Side-chain choices in a minibinder against a Sphingobium peptidase A2 domain-containing protein

Target sequence: MLVARGSVENRQVIVKIGFQPFVPEAMDVRPSPTMLEIPVHEYRALVDTGAQRTCLCRNVIAQQGLRHHGKRPIQNVHGVERHYLYWVQMGFFCESLSSLNDGPGQATYFGTEQPTEVIDIADNYWFDAIIGMDFLSQTDFRMDREGTFSIRVD

Starting minibinder, 94 residues: RFRPIKYVVYSFKEMVALMRRLLKEFPLTKEERRELRRYVRAMRRTNRRLERAEAGGGDDDEEVRRLIARLYRLFNEFLYRLYEFLRRRARRRQ

Folding the sequences together gives this model.
Amino acid sequence: MLVARGSVENRQVIVKIGFQPFVPEAMDVRPSPTMLEIPVHEYRALVDTGAQRTCLCRNVIAQQGLRHHGKRPIQNVHGVERHYLYWVQMGFFCESLSSLNDGPGQATYFGTEQPTEVIDIADNYWFDAIIGMDFLSQTDFRMDREGTFSIRVD
Amino acid sequence: RFRPIKYVVYSFKEMVALMRRLLKEFPLTKEERRELRRYVRAMRRTNRRLERAEAGGGDDDEEVRRLIARLYRLFNEFLYRLYEFLRRRARRRQ
Repeated sequence: MLVARGSVENRQVIVKIGFQPFVPEAMDVRPSPTMLEIPVHEYRALVDTGAQRTCLCRNVIAQQGLRHHGKRPIQNVHGVERHYLYWVQMGFFCESLSSLNDGPGQATYFGTEQPTEVIDIADNYWFDAIIGMDFLSQTDFRMDREGTFSIRVD
Repeated sequence: RFRPIKYVVYSFKEMVALMRRLLKEFPLTKEERRELRRYVRAMRRTNRRLERAEAGGGDDDEEVRRLIARLYRLFNEFLYRLYEFLRRRARRRQ
């Protein structure tokens, strides 16, 4: 069982994540196993069950040099806005649950096999990304009243 | 629905080595290889600058952050371009 865990801060769920580009055109090419050896940069993501789409701040997109694959009108709480679309593979720093004690331990980076289609959002100083229901609905997300959260991805 | 895939985390020096292996493993034209090598050279130059910035005090957080961001950007641009060349070959086989 692979679980990303953490503590809720100021009633916000912030999880450490990584991104890498996903190139759909390469799905028909069988690259060597070397293509699975990808470096990651750590980012902060807000878990937001009120967001339908996972989002990346524009500074993250620029920092990673991500290329969009389109632009579409996207509905939000204020109406319809046009956003650039990006394919990424997301990764999490997960622990393998081998005990009931979830104290400080080493977490290993795991990327999800399926890509995520994300949109761009304006920068802020709290987080680098928003994880929305498009991703969360495919996980076991839990939060308890003691201020602990977990996201199980397997 | 989906499964986690374990990834290996590399130093930037190892990332350059990875890029060079990718150039050797795929059937690329001379022009394609030349274009991709520009990214490798830029990565090497940028990494040397990063190493000097870290050795020269290591407290210029903004310069270090900028160099790290550039390294990730160069690597991802290399990957996008490589996959674009490989996709062209796959389409020609169809």

The site on the target includes strand residues such as Q20, F92 and Y109 to T112, loops running through V23 and from L36 to E42, and helical residues such as Q63 and F135. All structures and binding outcomes here come from computer prediction, and none has been measured in an experiment. The starting binder has no reliably predicted position on the target. Each step mutates the best design so far, called the parent sequence, and is compared with it.

Step 1. What does K6G do in the binder's N-terminal loop?

Result: It is predicted to strengthen binding. The binder now adopts a defined pose, with G6 making a backbone-to-backbone hydrogen bond to target L36. Glycine's flexibility may help the loop lie against the target's main chain. K6G joins the parent sequence.

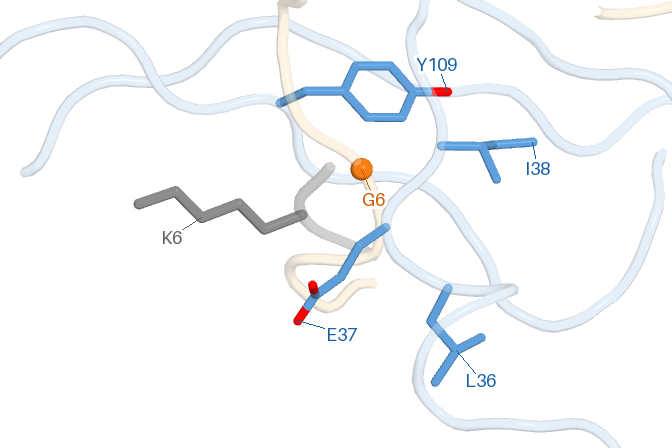
K6G near target L36, E37, I38 and Y109, with the old binder laid onto the new pose; close-ups show old side chains in gray, new ones in orange and target residues in blue. Here and below, any dashes link polar atoms that lie close in one sampled model; only those that persist from model to model count as bonds in the text.

Step 2. How does F2K, near the start of that loop, compare?

Result: Predicted binding is about unchanged. F2 nestles among target residues including F92, F110, F135 and V153, whereas K2 finds no lasting partner. The pose shifts, and binder R3 and I5 lose contacts too. The contacts do not explain why these losses cost nothing. The parent sequence keeps F2.

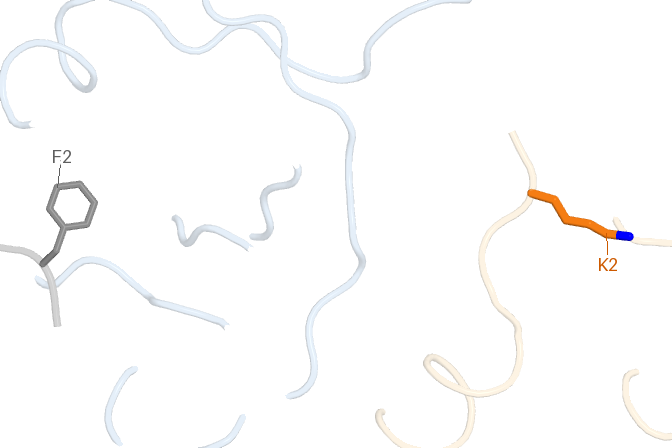
F2K, with the old binder laid onto the new pose and no target residue near enough to draw.

Step 3. What follows from Y80R in the binder's third helix?

Result: The mutation is predicted to weaken binding greatly. Y80 lies against target P21, V23, L66 and R67 and hydrogen bonds to the R67 backbone. With arginine, no reliable pose remains. A flexible, positive side chain probably suits this largely nonpolar patch poorly, especially beside another arginine. Y80 stays.

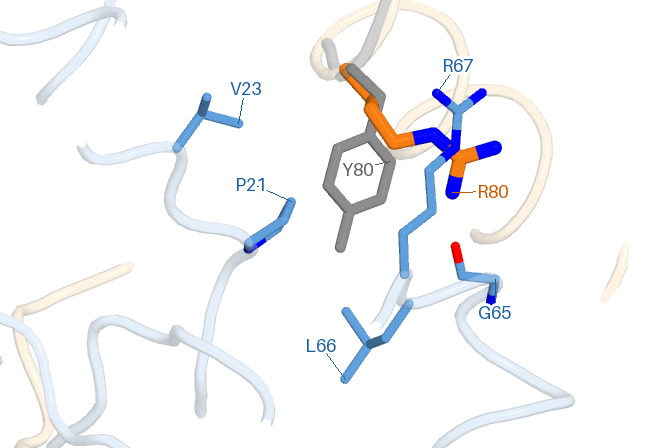
Y80R laid onto the earlier pose, with target P21, V23, G65, L66 and R67.

Step 4. And what about Y80F?

Result: This variant is predicted to bind far more weakly, again without a dependable pose. Phenylalanine keeps the ring but lacks the hydroxyl, which suggests that the hydrogen bond to the target R67 backbone matters. Both substitutions fit a need for a ring and a hydroxyl together. Tyrosine is retained.

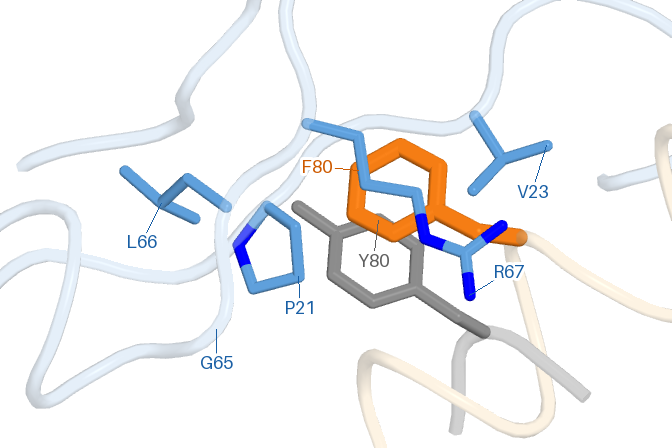
Y80F with target P21, V23, G65, L66 and R67.

Step 5. How does L86D, farther along the third helix, fare?

Result: It underperforms in silico. L86 rests on target V29, and with aspartate the binder's placement becomes uncertain. A short, charged side chain is a poor partner for valine and also favors helices less than leucine does; either could contribute. The mutation is dropped.

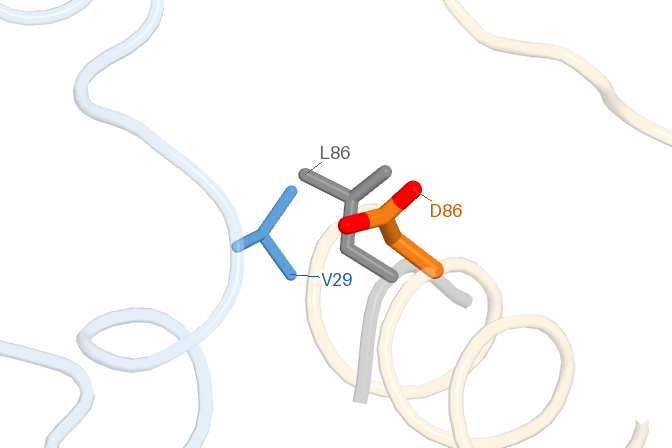
L86D with target V29.

Step 6. What happens with V9L+L86K, in the N-terminal loop and third helix?

Result: The pair is expected to reduce affinity. Binder V9 has no consistent target contact at this stage, while L86 touches target V29, and the variant has no reliable pose. Putting a charge in place of L86 may again be costly, but V9L could share the blame. Neither is kept.

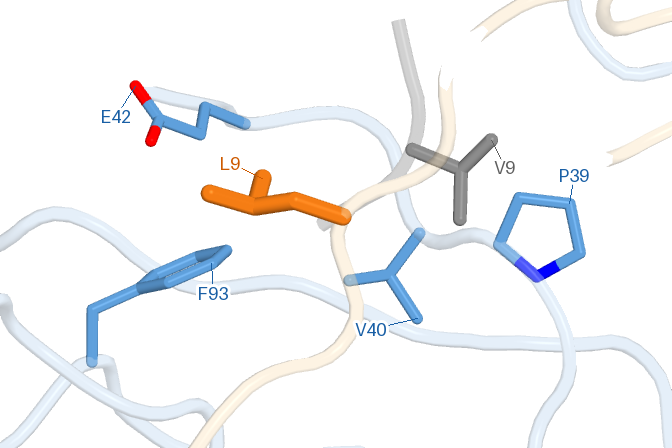
V9L laid onto the earlier pose, with target P39, V40, E42 and F93.

Step 7. What is the effect of Y83H in the third helix?

Result: Binding is predicted to weaken. Y83 covers target V23, A26 and M35, and the histidine variant has no well-defined pose. A smaller, more polar ring probably covers these nonpolar side chains less well. The parent sequence is unchanged.

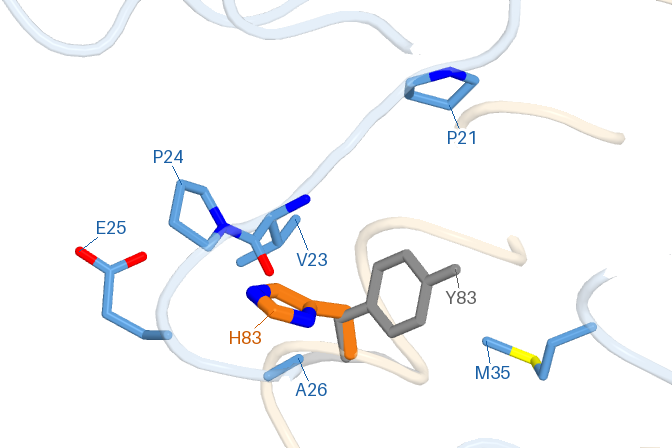
Y83H laid onto the earlier pose, with target P21, V23, P24, E25, A26 and M35.

Step 8. How does V8E+Y10A, both in the N-terminal loop, compare?

Result: This variant outperforms in silico. E8 keeps valine's contact with target F93, although it brings a negative charge close to target E42. Neither tyrosine nor alanine at binder position 10 touches the target consistently. Binder Y7 gains packing against target I38 and P39, so the loop may sit better, but neither mutation can be credited alone. Both are carried forward.

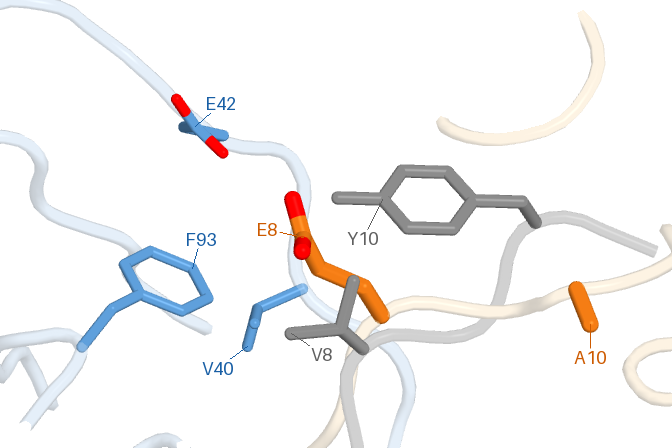
V8E+Y10A with target V40, E42 and F93.

Step 9. What does E8D do at the position just changed?

Result: It is predicted to weaken binding. Aspartate has the same charge but is one carbon shorter. It leaves target F93 and only grazes L36, E37 and I38 as the pose shifts. Binder F2 loses target F92, F110 and G111, while binder L18 and R21 find new contacts. Since valine and glutamate both touch F93, aspartate may offer too little nonpolar surface. E8 stays.

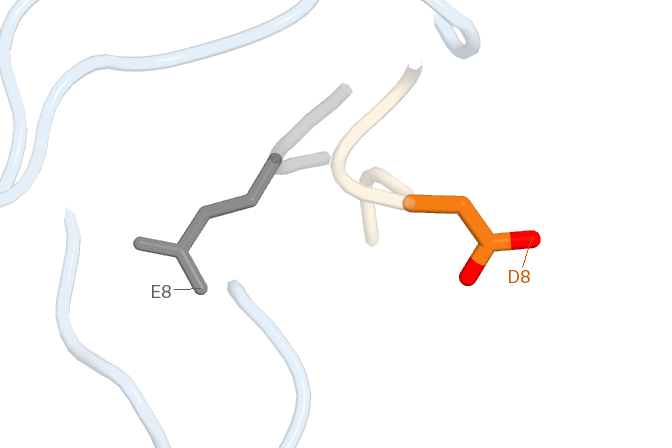
E8D, with the old binder laid onto the new pose and no target residue within drawing range.

Step 10. How does the binder respond to F2M?

Result: The variant is predicted to bind more weakly. Methionine still meets target T112, F135, Q138 and V153 but misses F92, F110, G111 and T139. Binder I5 gains contacts, while Y7 loses its backbone bond to target I38. The ring seems to fill this pocket better, although the neutral F2K result on an earlier parent sequence suggests that its value depends on context. F2 is kept.

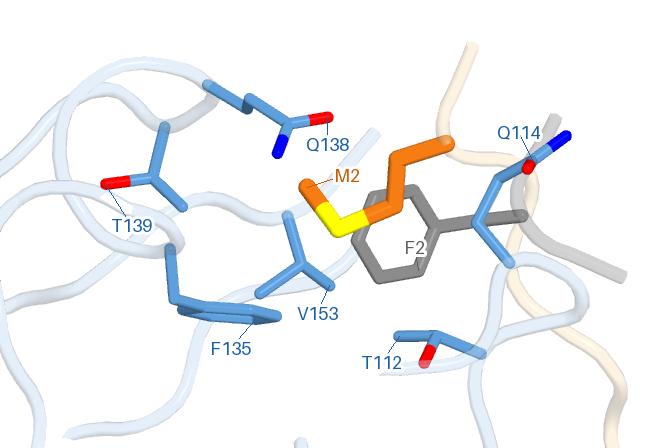
F2M, with the old binder laid onto the new pose, beside target T112, Q114, F135, Q138, T139 and V153.

Step 11. What comes of R1M+L86M, at the N-terminus and in the third helix?

Result: Together they underperform in silico. R1 only brushes target G111, T112 and E113, whereas M1 hydrogen bonds through its backbone to target Q114. M86 touches target V29 as leucine does. Elsewhere, binder F2 loses target F110 and binder R73 loses target Q64. These losses may outweigh the new bond, but the responsible mutation is unclear. Both are discarded.

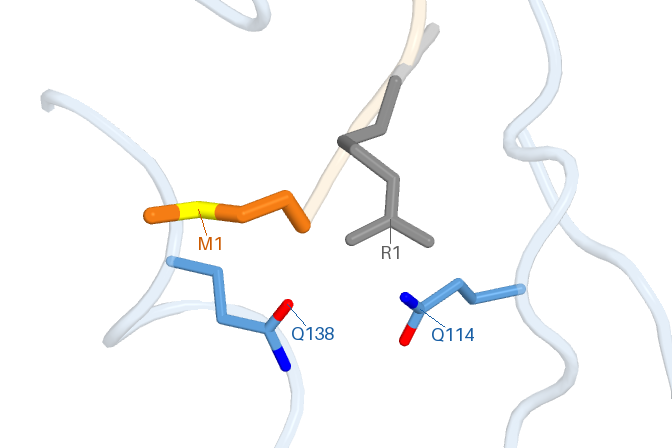
R1M, with the old binder laid onto the new pose, beside target Q114 and Q138.

Step 12. How does Y7S+L18R, in the N-terminal loop and first helix, fare?

Result: Affinity is expected to fall. Y7 lies along target E37, I38 and P39 and makes backbone hydrogen bonds with I38 and V40; serine merely skims I38. Binder position 18 trades packing on target I38 for contacts with E37, including a salt bridge. That bridge and new contacts from binder R1 and I5 apparently cannot offset the loosened grip around target I38 and P39. The mutations are not tested separately, and neither is kept.

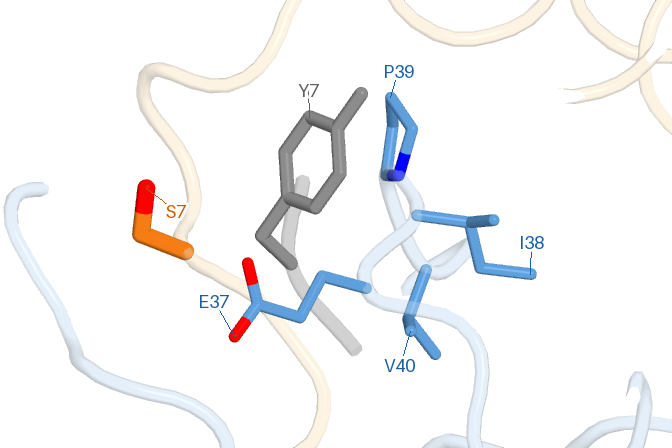
Y7S with target E37, I38, P39 and V40.

Step 13. What does P4R do in the N-terminal loop?

Result: It is predicted to bind far more tightly. Arginine keeps proline's contact with target F110 and also reaches target E37, forming a salt bridge. Binder R3 gains a hydrogen bond to the target T34 backbone and binder I5 gains packing on target Y109, though F2 loses F110. The long, positive side chain plausibly serves both the aromatic and the acidic neighbor, and removing proline may free the backbone. P4R enters the parent sequence.

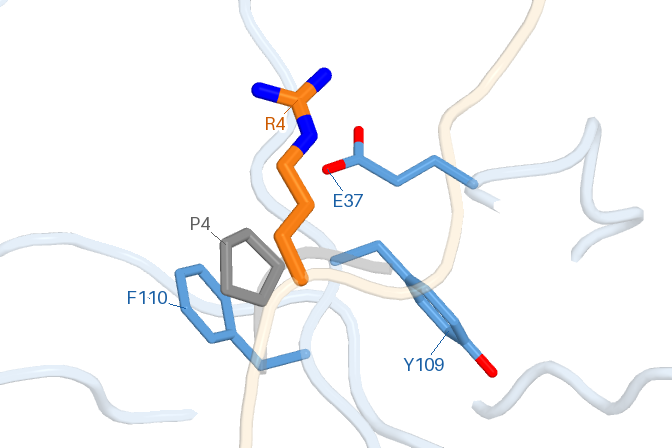
P4R with target E37, Y109 and F110.

Step 14. How does V9I, in the same loop, compare?

Result: The mutation is expected to reduce affinity. Binder V9 now touches target P39, and isoleucine does too. Binder I5, however, exchanges a backbone hydrogen bond to target Q20 for one to Y109. The extra carbon may nudge the loop out of place. V9 remains.

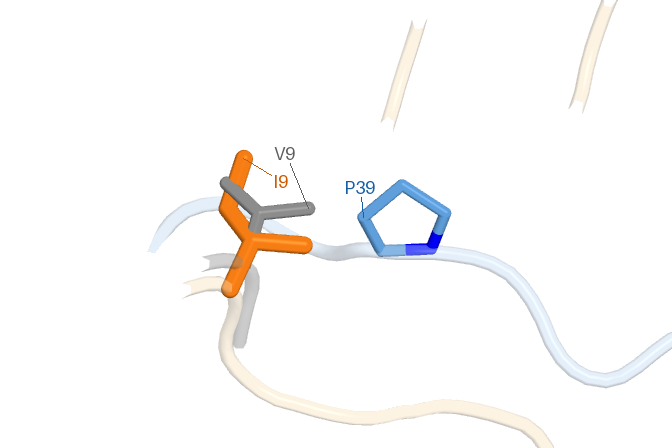
V9I with target P39.

Step 15. What follows from F26H, just after the binder's first helix?

Result: A large loss of affinity is predicted. F26 lies against target P31, while histidine holds no consistent contact. Binder R4 also loses its salt bridge to target E37, and binder R3 its bond to T34, although Y72 gains target Q64. Aromatic rings pack well on proline, and the more polar histidine seems a poor substitute here. The mutation is dropped.

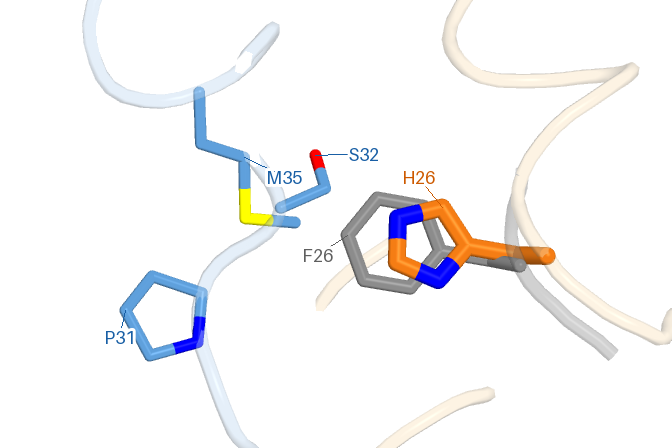
F26H with target P31, S32 and M35.

Step 16. What does V9L do on its own?

Result: It is predicted to weaken binding sharply. Leucine still touches target P39, but binder I5 loses its bond to target Q20, R3 its bond to T34, and R4 its packing on E37, gaining T108 instead. Both larger replacements for valine thus disturb the loop, suggesting a size limit. V9L may therefore have contributed in step 6 as well. Valine stays.

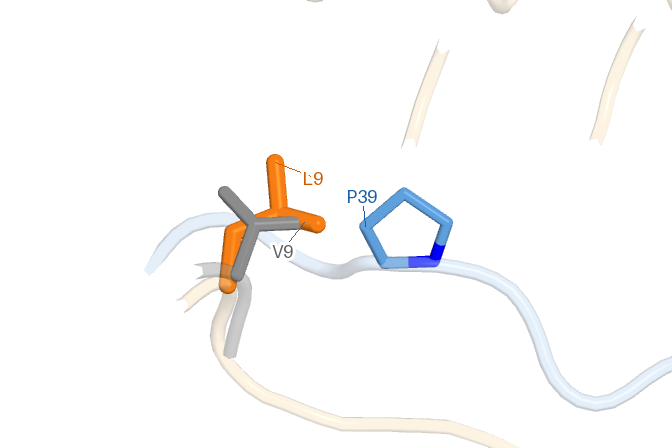
V9L with target P39.

Step 17. What happens with F2N+E25R, in the N-terminal loop and first helix?

Result: The pair underperforms by a wide margin in silico. Asparagine holds none of F2's contacts around target F92, F135 and V153. Binder R25 reaches target V29, where the glutamate had no regular partner. The pose shifts, bringing some new contacts but detaching binder R3 from target T34, G111 and E113. Emptying the pocket is a plausible cause, yet F2K was tolerated earlier and E25R may contribute. Neither is adopted.

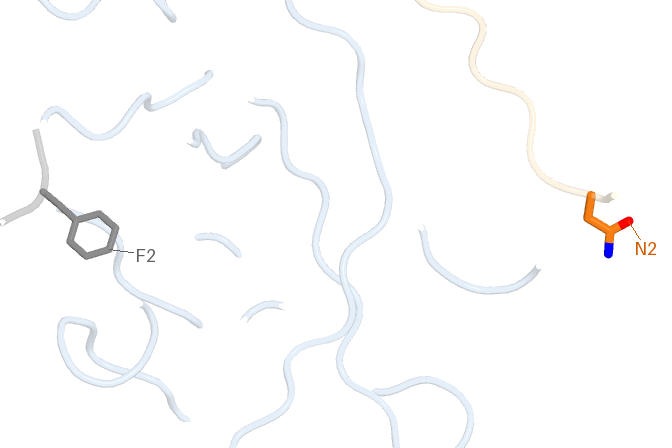
F2N, with the old binder laid onto the new pose and no target residue close enough to show.

Step 18. What is the effect of A69L in the third helix?

Result: It is expected to enhance affinity. Alanine touches only target Q63, while leucine spans Q63 and H41. Binder R73 also gains packing on Q63. The larger nonpolar side chain probably fills spare room between the target's loop and helix. A69L is kept.

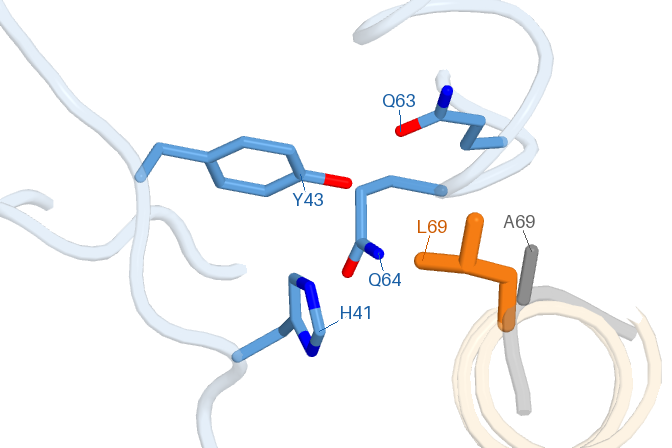
A69L with target H41, Y43, Q63 and Q64.

The best design overall carries P4R+K6G+V8E+Y10A+A69L. It has a confidently modelled interface and is predicted to bind far more tightly than the start.

Final sequence: RFRRIGYEVASFKEMVALMRRLLKEFPLTKEERRELRRYVRAMRRTNRRLERAEAGGGDDDEEVRRLILRLYRLFNEFLYRLYEFLRRRARRRQ

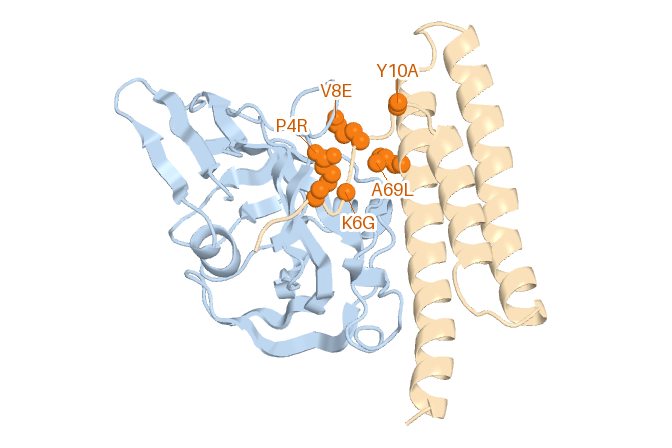
The whole final complex, with the target in pale blue, the binder in pale orange and side chains that differ from the start as orange spheres.

The predictions favor a binder whose N-terminal loop follows the target's main chain, with binder R3 hydrogen bonded to target G111, I5 to I38, and Y7 to I38 and V40. In this loop they favor glycine at position 6, valine at 9 and arginine at 4, beside target E37 and F110, although its salt bridge is absent from the final model. Phenylalanine at 2 fills the pocket around target F92, F135 and V153 and is preferred in the later designs. Glutamate at 8, against target F93, is favored over aspartate; it arrived together with alanine at 10.

On the rest of the binder, the predictions favor nonpolar and aromatic contacts: L18 on target I38 and P39, F26 on P31, L69 on H41 and Q63, Y83 on V23 and A26, and L86 on V29. Binder position 80 calls for tyrosine, whose ring packs near target P21 and L66 and whose hydroxyl likely supplies the bond to the R67 backbone.

The models disfavor losing that tyrosine, enlarging binder position 9, placing histidine at 26 or 83, and putting aspartate at 8 or 86. They also caution against trading established packing for a new polar contact, since an added salt bridge or hydrogen bond does not by itself ensure tighter predicted binding.